Designing a minibinder against a Holostei fucolectin domain protein

The surface this binder covers is made mostly of loops, with a few short stretches of helix. Greasy leucine, isoleucine and tyrosine side chains lie among acidic, basic and polar ones. It belongs to a fucolectin tachylectin-4 pentraxin-1 domain-containing protein from Holostei, and the sequence shown may be just one domain.

The target: TVQHNSISPIILLLIQATMLSISPAEQNVALYGRPTQSSVLELGQAINAVDGNTESDFNRGSCSSTRLQNSPWWRVDLLAEHNISPLRITNRDDDCCRGWLAGAQVLVGNHQDHNWNQWCGEISSGGQVAREFCCLGMMGRYVSVTHHNVNRILSLCEVEVFRVPVRDENCP

The starting binder, 68 residues long: LSPDDEIIVRKIVRNGKPTAELFINGEFIKDITLEEVVKAVKEGVVRVVDAIKYFDGDNVIVLYLKKV

At the outset, the binder's first helix lies against target E42, L43, N59 and R60, while its strands reach target L31, Y32, Q45, I47, V50, D51 and N53. Two salt bridges cross the interface, from binder K11 to target D51 and from binder E35 to target R60.

All structures and binding effects here come from computation, with nothing measured. Each step makes one or two swaps in the binder and is compared with the working design, the best one so far.

1. I61→F sharply decreases predicted affinity. The isoleucine, on the binder's fifth strand, rests against target I47 and D51, and with phenylalanine the complex can no longer be modelled reliably. A rigid ring may be too bulky for this spot, so the isoleucine stays.

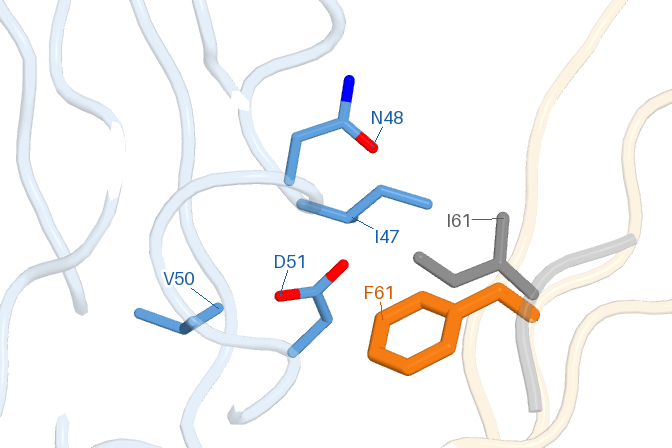
The I61→F swap beside target I47, N48, V50 and D51, with the old side chain gray, the new one orange and target residues blue. Throughout, dashed lines are the polar contacts of just the one model drawn; a bond that most other predictions lack is treated as absent in the text.

2. V38→A reduces predicted binding. From the first helix, the valine touches target L43 and N59, whereas the alanine variant finds no dependable placement. Losing two methyl groups plausibly weakens that contact in this version of the binder, and the swap is set aside.

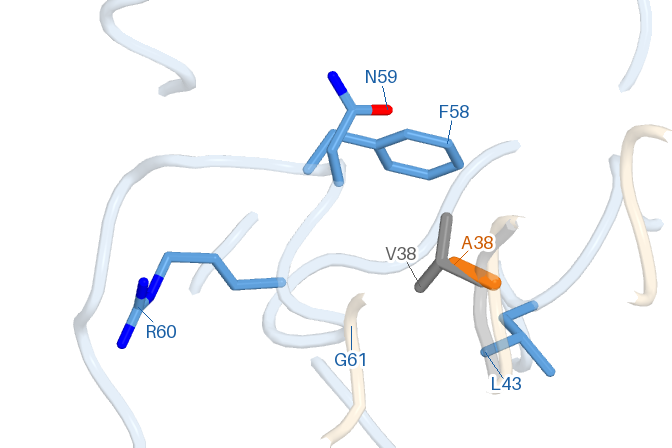
V38→A among target L43, F58, N59, R60 and G61.

3. V45→K with F55→P is predicted to be deleterious. Binder V45 is a loop residue with no lasting target contact, while F55, on the fourth strand, leans on target Y32. The variant's position on the target is uncertain. Proline lacks a backbone NH and often disrupts strands, making it a suspect, but the two swaps cannot be judged separately.

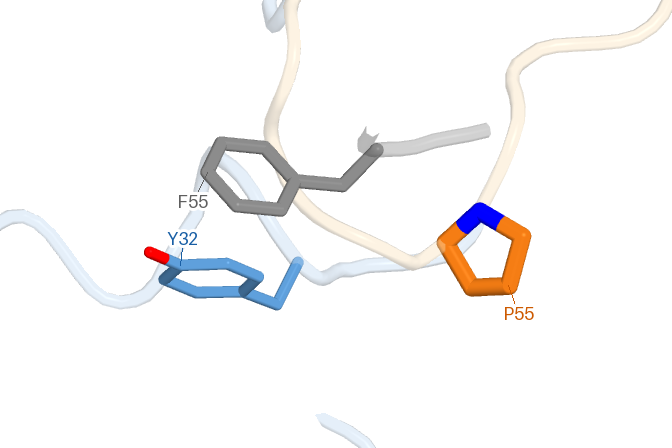
F55→P near target Y32, with the variant overlaid on the earlier design's pose.

4. F55→I greatly increases predicted affinity. Both side chains lie against target Y32, so the contacts alone do not explain the gain. Isoleucine is smaller and well suited to a strand, and the ring may simply have been an awkward fit. This variant becomes the working design.

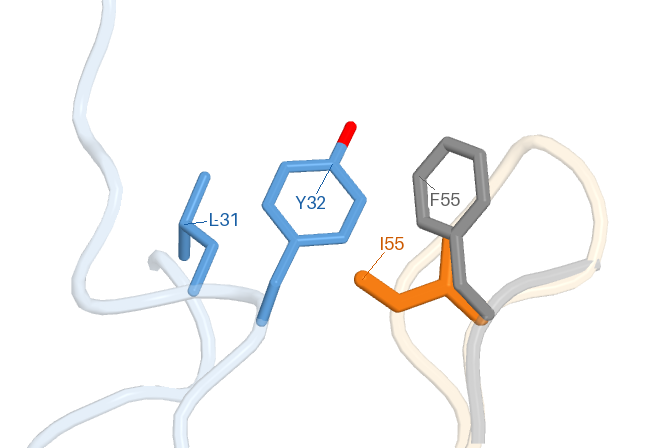
F55→I next to target L31 and Y32.

5. With I52→W, predicted binding is strongly reduced. The isoleucine, on the fourth strand, only grazes target I47. Tryptophan also brushes target T1 and V2 but settles against none of the three. Its bulk seems to buy no useful contact, though these faint touches leave the size of the loss unexplained.

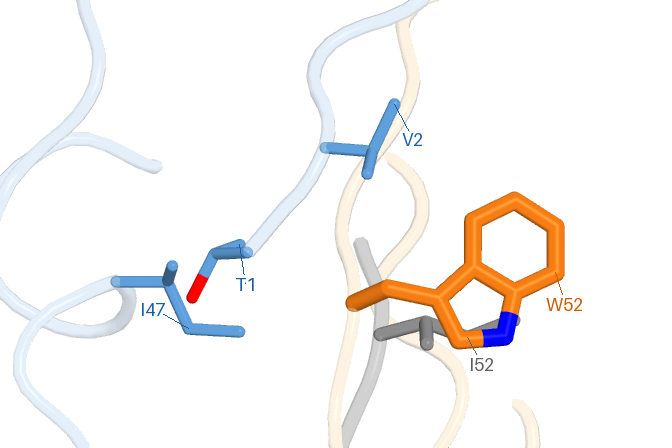
I52→W with target T1, V2 and I47.

6. Pairing V38→A with I52→E brings a large decrease in predicted affinity. Binder V38 had been in contact with target L43 and N59, and I52 had skimmed target I47. The variant has no trustworthy binding geometry. Trimming one hydrophobic side chain and replacing another with a charge could each contribute, and neither swap is kept.

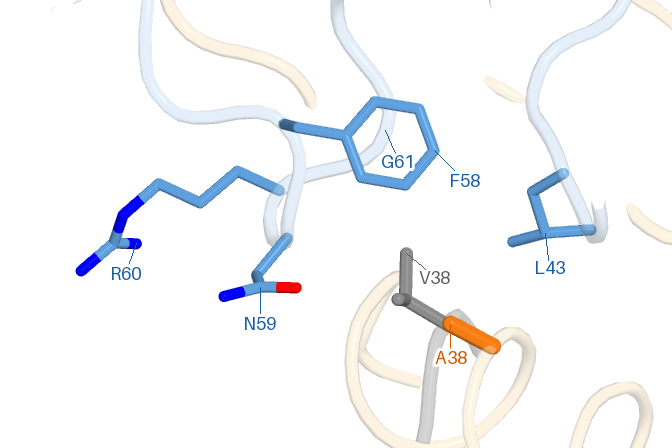
V38→A shown with target L43, F58, N59, R60 and G61.

7. V38→A together with K66→L is predicted to be highly beneficial. Alanine keeps only a light touch on target L43 and N59, and position 66, on the fifth strand, has no lasting target contact as either lysine or leucine. The binder shifts, however. Its V41 gains target L43, and its V48 and A51 gain target Q45, while its K53 and N59 lose target D51 and its I61 loses target I47. A smaller residue at 38 may allow this reseating, but alanine alone was unfavorable in step 2, and L66 is never tested alone. The credit belongs to the pair, and both join I55 in the working design.

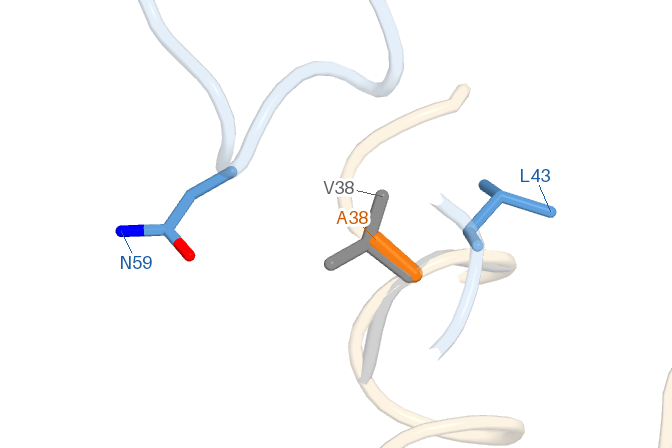
V38→A near target L43 and N59, with the old binder overlaid on the new pose.

8. Predicted affinity decreases steeply with E35→P and V37→E. Both positions are in the first helix, where E35 forms its salt bridge with target R60 and V37 touches target L43. No convincing complex emerges. Proline removes the charge and may distort the helix, while glutamate is a poor partner for leucine, so either could be responsible.

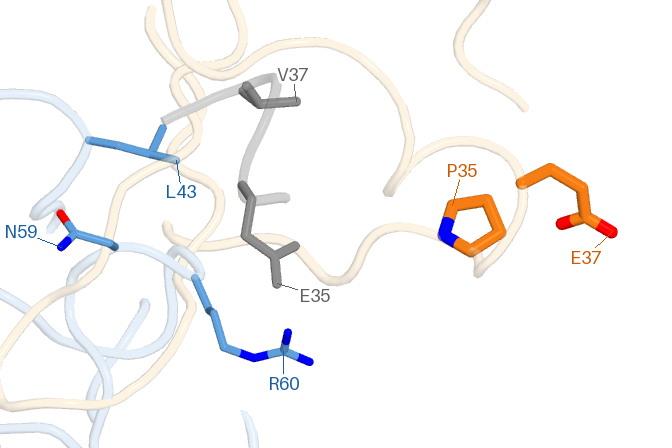
E35→P and V37→E by target L43, N59 and R60, with the variant overlaid on the earlier design's pose.

9. G16→K plus V62→Y leaves predicted binding much reduced. In its loop, lysine skims target G52 and N53 as glycine did, and also target T54. On the fifth strand, tyrosine turns a faint touch on target I47 and D51 into firm contact, and binder Y64 gains target I47. Yet binder K11 loses its hydrogen bond to the backbone of target G61, V13 loses target G52, and P18 loses target E55. The gains apparently fail to pay for the loosening elsewhere.

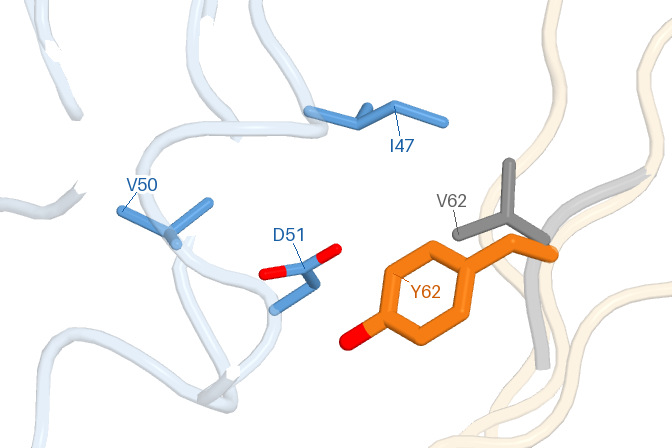
V62→Y against target I47, V50 and D51, with the old binder overlaid on the new pose.

10. Y54→F is predicted to be neutral. The tyrosine, on the fourth strand, lies against target I15 and T18 and hydrogen-bonds to T18. Phenylalanine lacks the hydroxyl and holds no consistent contact. These interactions seem to contribute little, and the working design keeps its tyrosine.

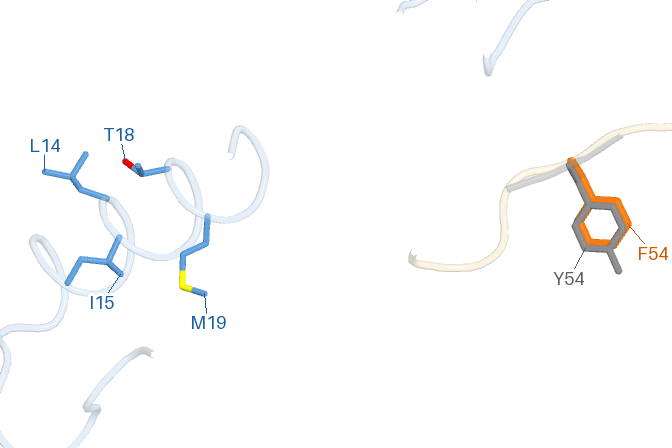
Y54→F alongside target L14, I15, T18 and M19.

11. After D56→N, predicted binding is unchanged. The aspartate, on the same strand, touches target T18, and the uncharged asparagine does not maintain that contact. As in the previous step, contact with T18 looks dispensable. The aspartate remains.

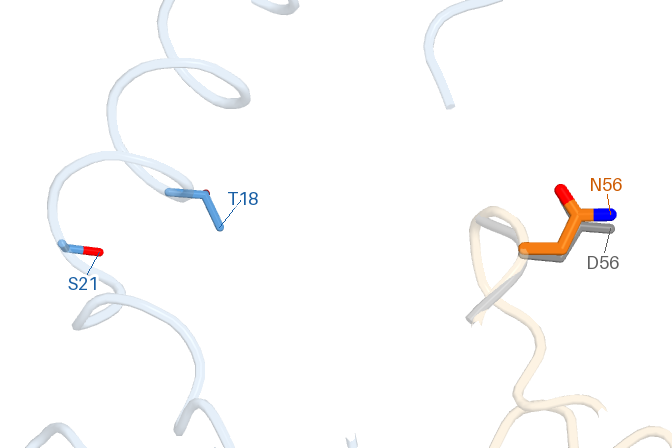
D56→N near target T18 and S21.

12. Combining P18→H and V41→I decreases predicted affinity. Proline, on the second strand, rests on target N53 and E55, while histidine hydrogen-bonds to both and reaches target R60. In the helix, isoleucine keeps valine's contacts with target E42 and L43. Binder L34 also gains target L43 and G61, and binder K53 regains target D51. The added contacts do not explain the loss, although new hydrogen bonds can cost as much in displaced water as they return.

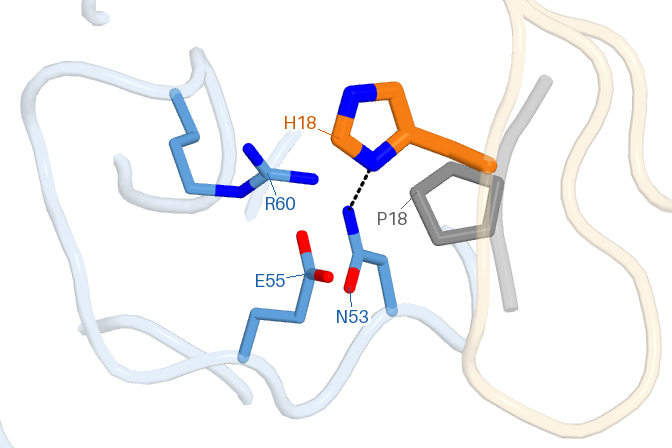
P18→H with target N53, E55 and R60.

13. I55→K leaves predicted affinity about the same. Isoleucine now touches target L31 and Y32, and lysine keeps only Y32. Elsewhere, binder V48 gains target L43 and binder P18 loses target E55. Lysine's hydrocarbon stem can probably lie along the tyrosine, which suggests that step 4 owed more to removing the ring than to isoleucine itself. I55 is retained.

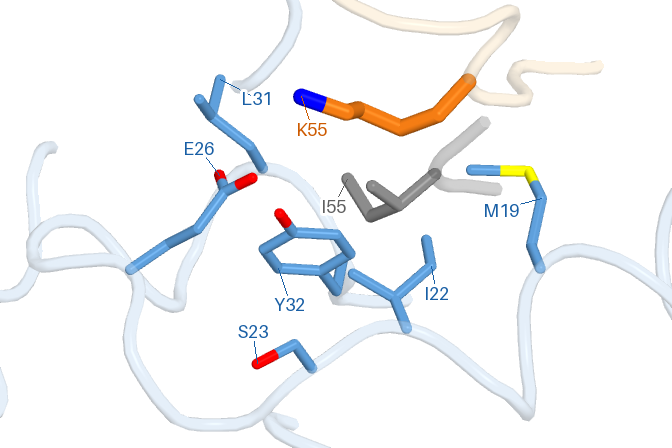
I55→K among target M19, I22, S23, E26, L31 and Y32.

14. L34→F is predicted to be deleterious. The leucine, in the first helix, sits at the fringe of target L43, N59 and R60. Phenylalanine presses on target L43, R60 and G61, but binder V41 loses its hold on L43. The ring may crowd a patch that smaller side chains already cover well.

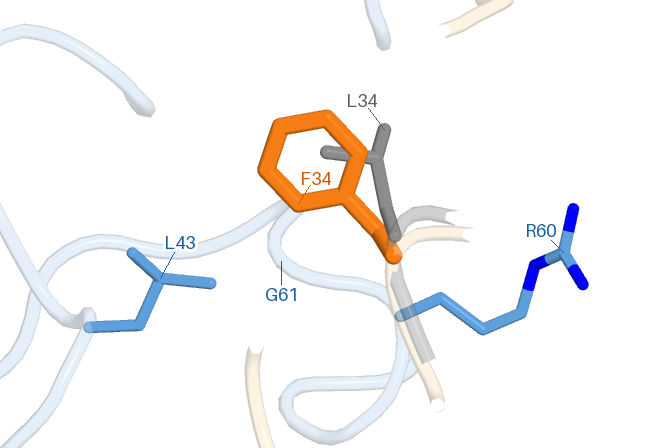
L34→F facing target L43, R60 and G61.

15. K53→E causes a large drop in predicted affinity. From the fourth strand, the lysine hydrogen-bonds to the backbone of target L31 and G33 and lies along target I47 and V50. Glutamate cannot donate those bonds and touches target Q45 and I47 instead. The binder moves, gaining contacts through A38 and V60 but losing those of V13 with target G52 and N53 and of P18 with target E55. The lysine probably anchors the pose, and an acid may also be unwelcome near target D51.

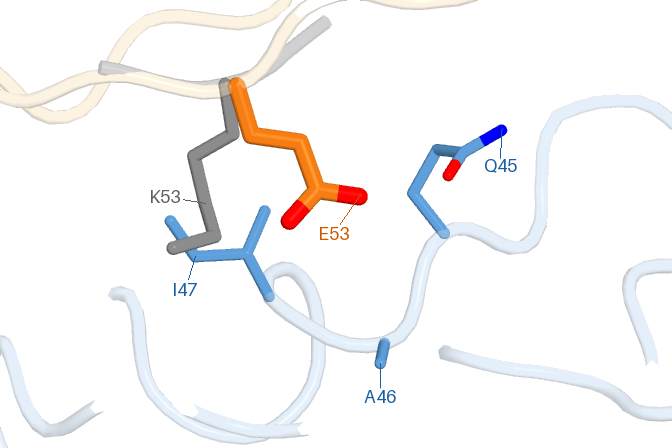
K53→E near target Q45, A46 and I47, with the old binder overlaid on the new pose.

16. With R47→E and I52→E, predicted binding is essentially unchanged. Both lie on the fourth strand. Binder position 47 has no regular target contact before or after, and position 52 goes from brushing target T1, I11 and I47 to brushing only I47. Glutamate at 52 is therefore tolerated in this setting, unlike the combination in step 6. Neither swap is carried forward.

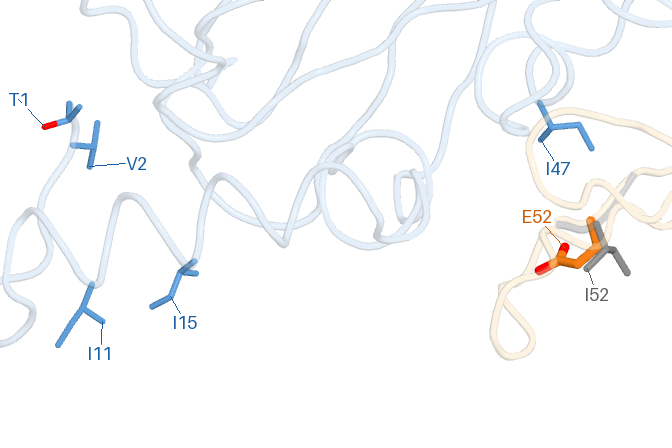
I52→E with target T1, V2, I11, I15 and I47.

17. K53→I with Y64→Q is predicted to be strongly deleterious. Isoleucine cannot make the lysine's hydrogen bonds to target L31 and G33. Glutamine removes a fifth-strand ring that lay against target L43 and Q45 and hydrogen-bonded to target N48. The variant cannot be placed with any certainty. The result fits an anchoring role for binder K53, though it does not isolate either swap.

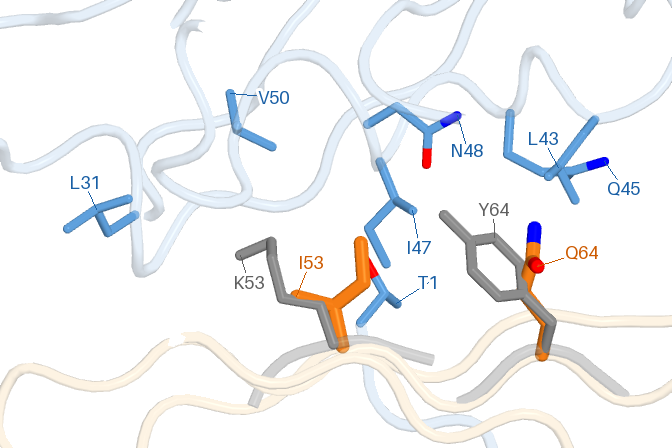
K53→I and Y64→Q among target T1, L31, L43, Q45, I47, N48 and V50, with the variant overlaid on the earlier design's pose.

The best design overall is the one from step 7, carrying V38→A, F55→I and K66→L. Its predicted binding is far better than that of the starting binder, and its interface is modelled with confidence.

The final binder: LSPDDEIIVRKIVRNGKPTAELFINGEFIKDITLEEVAKAVKEGVVRVVDAIKYIDGDNVIVLYLLKV

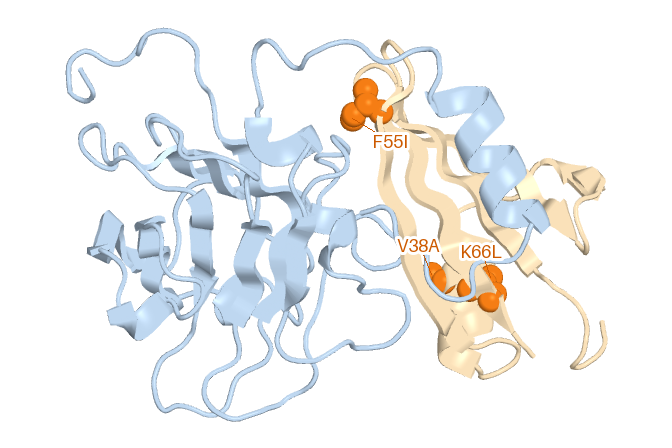
The whole final complex, with the target pale blue, the binder pale orange and the side chains that differ from the start as orange spheres.

For this target, the predictions favor a few well-placed polar anchors surrounded by modest hydrophobic side chains. The clearest anchor is binder K53, whose long side chain crosses target I47 and V50 to donate hydrogen bonds to the L31 and G33 backbone. Binder K11 engages target N48, D51 and G61, binder E35 pairs with target R60, and binder Y64 spans target L43, Q45 and N48. These three look worth keeping, although none was swapped alone.

Around target L43, the predictions favor compact side chains: binder V37 and V41, with A38 when it comes with L66. Against target Y32, they favor a nonaromatic residue at binder position 55, where isoleucine and lysine do about equally well. Binder positions 54 and 56, by target T18, accept conservative swaps.

The predictions argue against an acid at binder position 53 and against new aromatic bulk at 34, 52 or 61. Tyrosine at 62 and proline at 35 or 55 also appear only in poorer variants, though always with a second swap. Extra contacts are not enough here, since several variants gain them while predicted affinity falls.